Designing a minibinder against a bacterial DUF1499 protein

The target is a bacterial protein containing a DUF1499 domain. Its site consisted mainly of a greasy loop between strands and a longer loop, bearing aromatic and acidic side chains, that led into a helix.

Target sequence: MSSEQLGVKQGKLAPCPDKPNCVSSQSTSEKNGMEPISYNGTAEDALTKLKSILTNRDRTKVVEADTHYIRAEETSKLMKFVDDIEFYIDTAGEHIHFRSASRKGYSDFGVNKKRMEEIKEAFEK

The starting binder was helical and 84 residues long: SEEEEEALEAEIFALFARMKGASFRERMRLMRRALRLIEKSEDPGEVLAQLEKVYPELIDEAKHGIVAPLFERVLRAVERNFAR

All structures and binding changes here were computed, and none was confirmed by measurement. Each design was compared with the parent sequence, meaning the best one up to that point.

So here's the deal with the A49R variant: it was predicted to bind far worse. A49, in the binder's third helix, had rested against target D108. Arginine might have paired with that acid, but no reliable complex emerged, which suggests there was too little room for it.

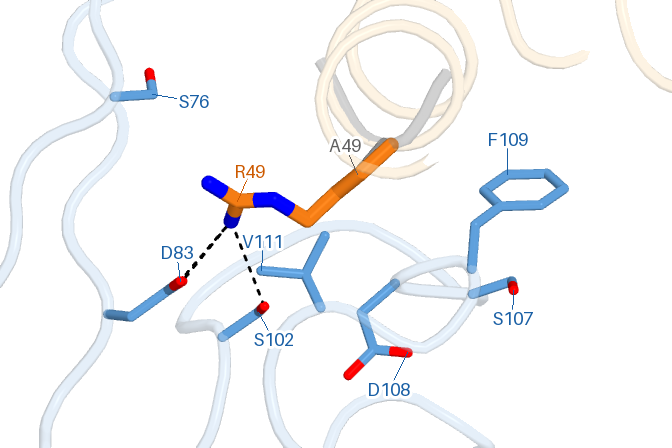
A49R near target D108 and F109, with the old side chain gray, the new one orange and target residues blue. Dashes in these pictures mark polar contacts in a single prediction; the text follows the consensus of the predictions, so the two can differ.

The modelled interaction between the target and the E9D variant was essentially unaffected. In the binder's first helix, the shorter acid only grazed target L78, which glutamate had leaned on. The binder's Q50 gained a hydrogen bond to that leucine's backbone, possibly compensating.

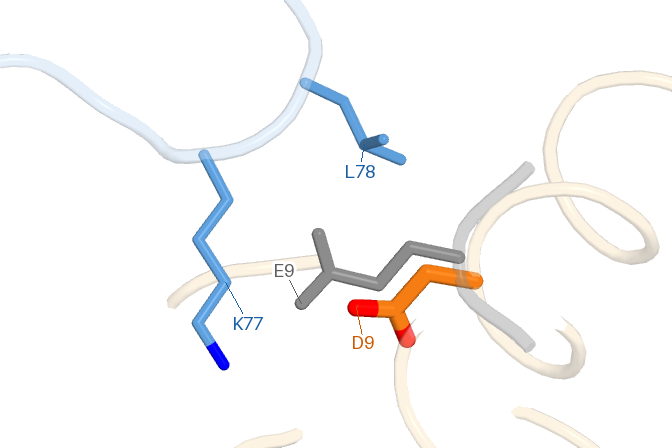
E9D with target K77 and L78.

Relative to the parent sequence, R84L gave an equivalent binder in the prediction. The binder's terminal arginine had formed a salt bridge with target E121, while leucine found no lasting partner. An ion pair on a loose chain end was probably worth little.

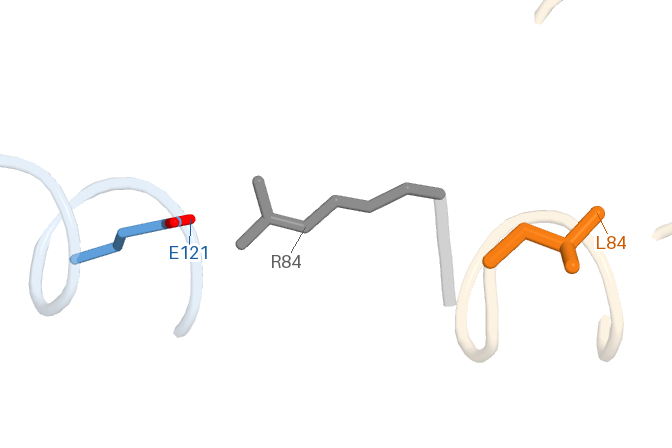
R84L with target E121.

E46L with Q50W was computed to be strongly unfavorable. In the third helix, E46 had touched target V111, while Q50 had hydrogen-bonded to target S76 and the M79 backbone. The variant had no dependable binding mode. Tryptophan may have been too bulky, but the two substitutions were not separated.

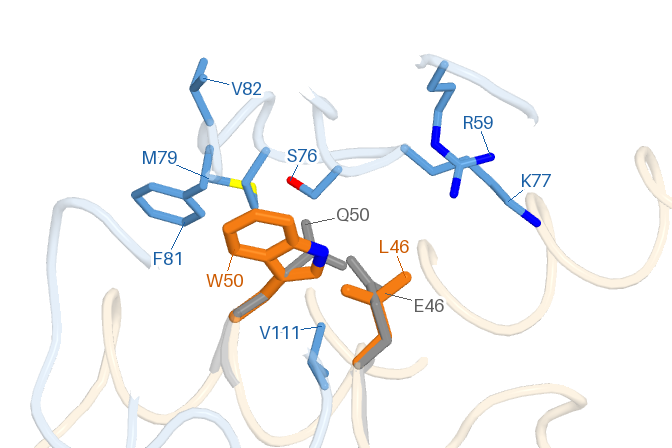
E46L and Q50W laid onto the earlier pose, with target S76, M79, F81 and V111.

After F82N, predicted affinity was higher. In the binder's fifth helix, phenylalanine had lain against target G110 and K114. Asparagine instead hydrogen-bonded to the backbone of target F109, and the binder's V78 came into contact with that residue too. Exposed backbone apparently suited a small amide better than a ring. F82N entered the parent sequence.

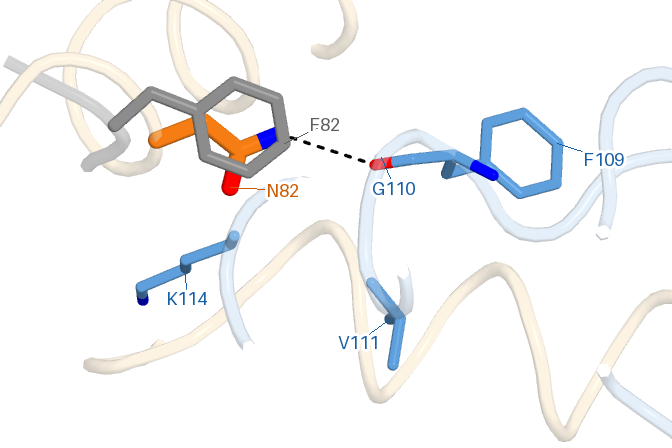
F82N with target F109, G110 and K114.

With K53A, affinity was expected to fall. Alanine at this third-helix position still touched target F81 and K104, but presumably covered them less well than lysine's long hydrocarbon stem. A salt bridge between the binder's D43 and target K114 also disappeared.

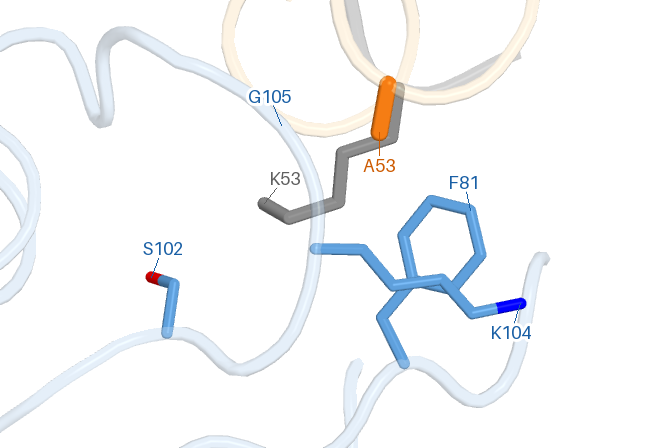
K53A with target F81 and K104.

The E52A variant bound far worse in the model. E52 had reached from the third helix to hydrogen-bond with the backbone of target Y106 and lie against Y106 and F109. Alanine kept only a faint touch on F109, so the loop probably lost an anchor. The binder's R84 also ended up near the like-charged target K114.

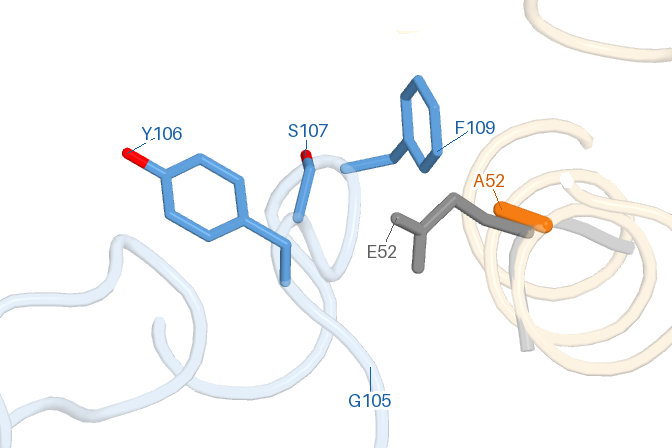
E52A with target Y106 and F109.

The predicted interaction suffered badly with L48N and N82D together. L48 had offered target F109 a hydrophobic surface, and N82 had bonded to its backbone. No credible pose remained to inspect. Either added polarity beside the ring or a charge beside the backbone could have contributed.

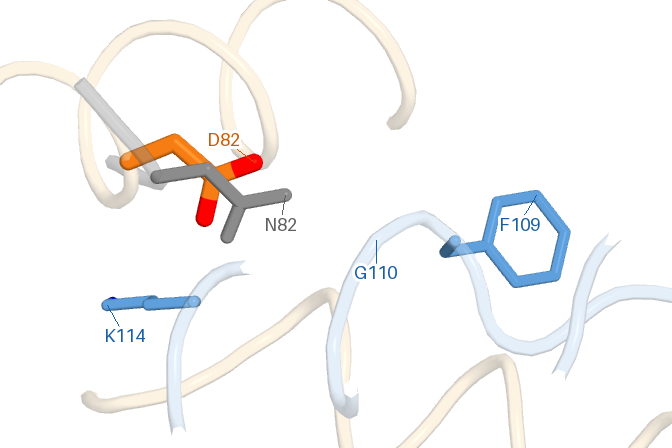
N82D, one of the paired substitutions, with target F109, G110 and K114.

Relative to the parent sequence, E52Q with V78A made a much poorer predicted binder. Glutamine kept the bond to the target's Y106 backbone and added one to the S107 backbone, but no longer lay against Y106. Alanine lost valine's contact with target F109. The extra hydrogen bond did not rescue the design, and the cost could not be assigned to either substitution.

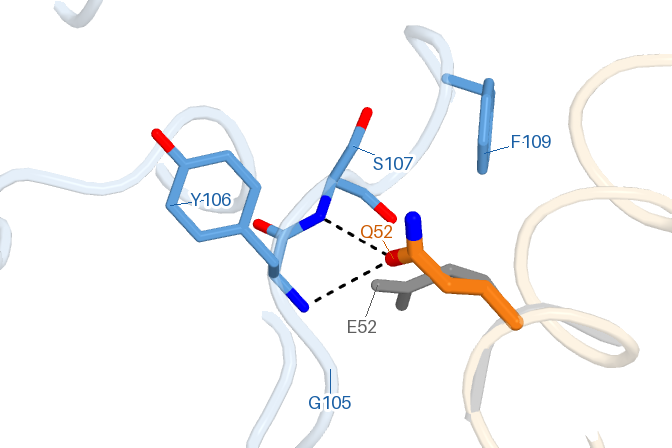
E52Q, one of the paired substitutions, with target Y106, S107 and F109.

E9Y had no appreciable computed effect. Tyrosine only brushed target L78, and the binder's E46 slipped off target V111. Since a shorter acid and a large ring were both tolerated, position 9 looked peripheral.

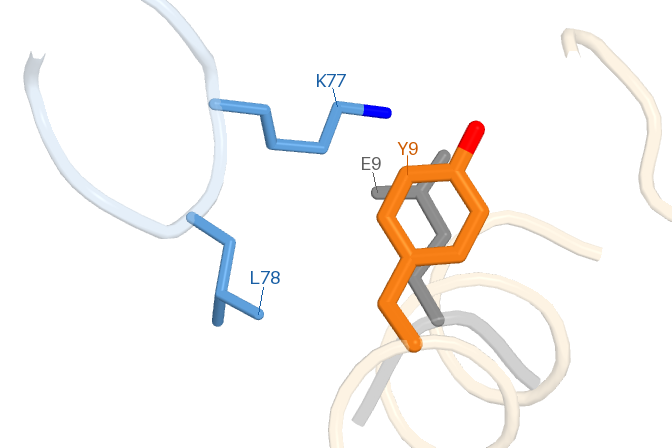
E9Y with target K77 and L78.

After Q50M, modelled affinity was lower. Methionine still touched target S76 but could not replace glutamine's hydrogen bonds to it and the M79 backbone. The binder's E46 meanwhile traded target V111 for a salt bridge with target R59. Despite the greasy surroundings, position 50 seemed to need a polar tip.

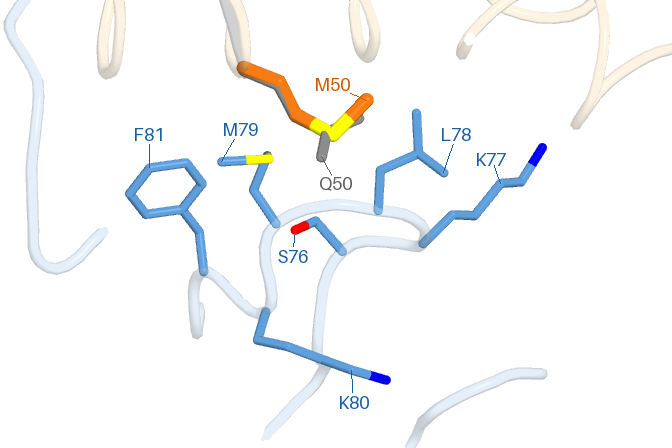
Q50M with target S76, L78 and M79.

With F71L, affinity was predicted to drop. This fifth-helix phenylalanine made only slight contact with target F109 in the parent, and leucine made none consistently. So small a difference hardly explains the result, though the ring may also have supported the binder's own fold.

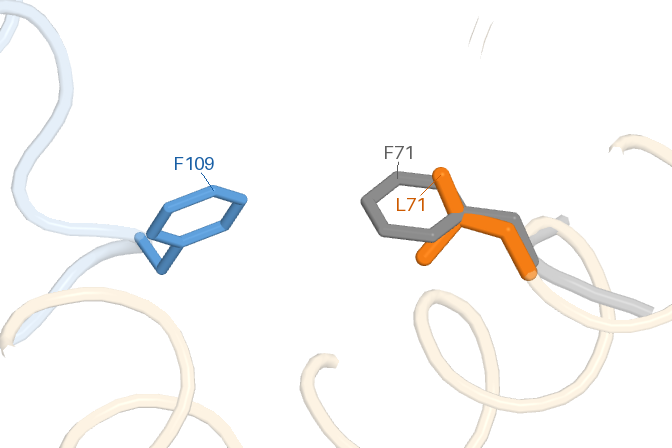
F71L with target F109.

As for the G45A variant, it was predicted to bind better. Glycine in the third helix had merely skimmed target D108, F109 and V111, whereas alanine's methyl settled against F109. It plausibly filled a small gap and steadied the helix. The binder's Q50 gained a hydrogen bond to the target's L78 backbone, and its N81 backbone bonded to target K114, although D43 lost its salt bridge and E46 its hold on target V111. G45A joined F82N in the parent sequence.

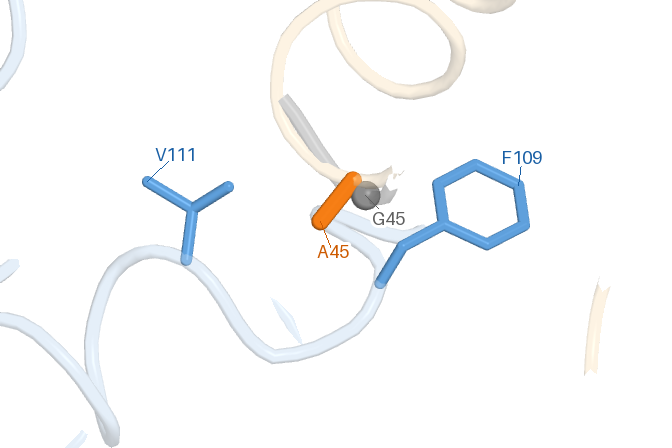
G45A with target F109 and V111.

The computed interaction suffered with N82D alone. The bond to the target's F109 backbone vanished, as did the one from the binder's N81 backbone to target K114. Aspartate bonded to K114 through its own backbone but formed no salt bridge. The likely problem was that a carboxylate cannot donate a hydrogen bond as an amide can.

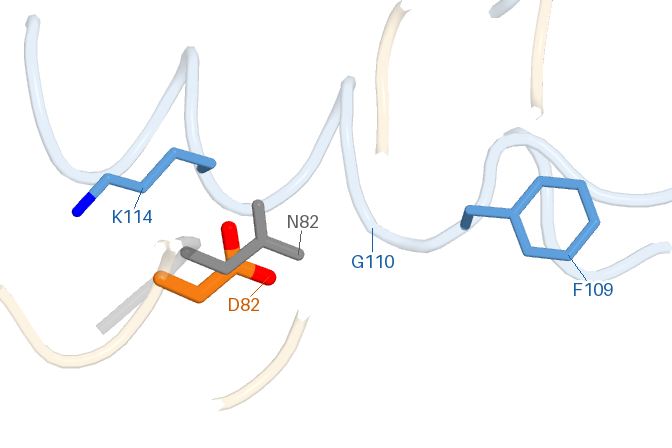
N82D with target F109, G110 and K114.

Compared with the parent sequence, E9D with E46Y gave a far poorer binder in the model. The binder also sat differently. Position 9 moved from target L78 to F109. Position 46, previously just grazing target S76, K77 and V111, now met target F81, K104, G105 and S107, with hydrogen bonds to the K104 and S107 backbones. E9D had been harmless in an earlier background, so tyrosine was the likelier cause, though it was never tried alone.

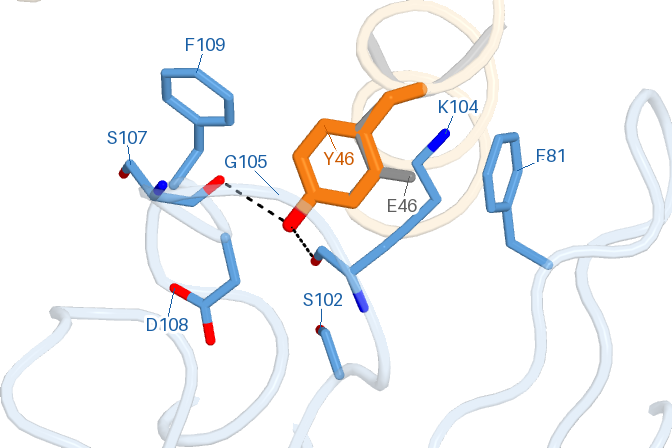
E46Y, with the old binder laid onto the new pose, near target F81, K104, G105 and S107.

D43E with Q50E was predicted to be favorable. In the loop before the third helix, D43 had no stable partner, and E43 came just within reach of target K77. E50 retained the hydrogen bonds to target S76 and the L78 and M79 backbones, and its contact shifted from target F81 to L78. The binder's E46 returned to target V111. A carboxylate suits hydroxyl and backbone NH donors, which may explain the gain, but neither substitution was isolated. Both were kept.

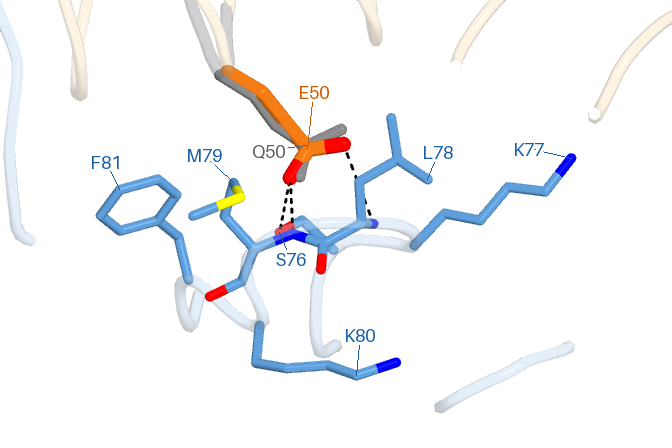
Q50E, one of the paired substitutions, with target S76, L78 and M79.

The best design overall carried D43E, G45A, Q50E and F82N. It was predicted to bind far better than the start, with a confidently modelled interface.

Its sequence was: SEEEEEALEAEIFALFARMKGASFRERMRLMRRALRLIEKSEEPAEVLAELEKVYPELIDEAKHGIVAPLFERVLRAVERNNAR

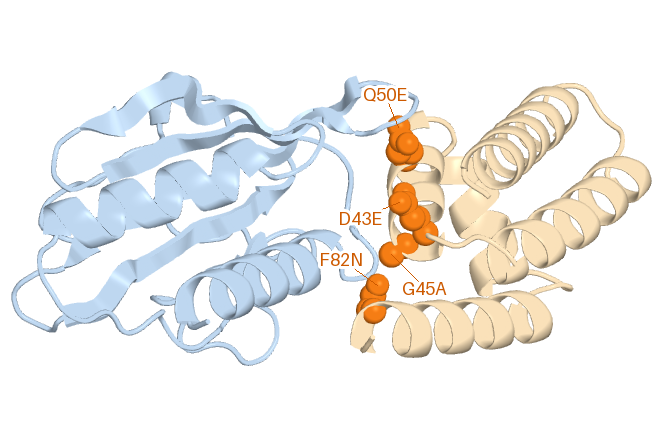
The final complex, with the target pale blue, the binder pale orange and side chains that differ from the start as orange spheres.

The predictions favored a binder that surrounded target F109 with nonpolar side chains, here A45, L48, F71 and L75, and secured the nearby backbone with glutamate at 52 and asparagine at 82. On the target's other loop, they favored a hydrogen-bond acceptor at binder position 50, with the binder's F13 and V54 covering target M79 and its long K53 lying across target F81 and K104. Binder position 49 did better as alanine than as arginine, while 9 and 84 tolerated the changes tried. The things to avoid were trimming 52, 53 or 71, removing the polar tip at 50, placing an acid at 82 and, less certainly, putting large aromatics at 46 or 50.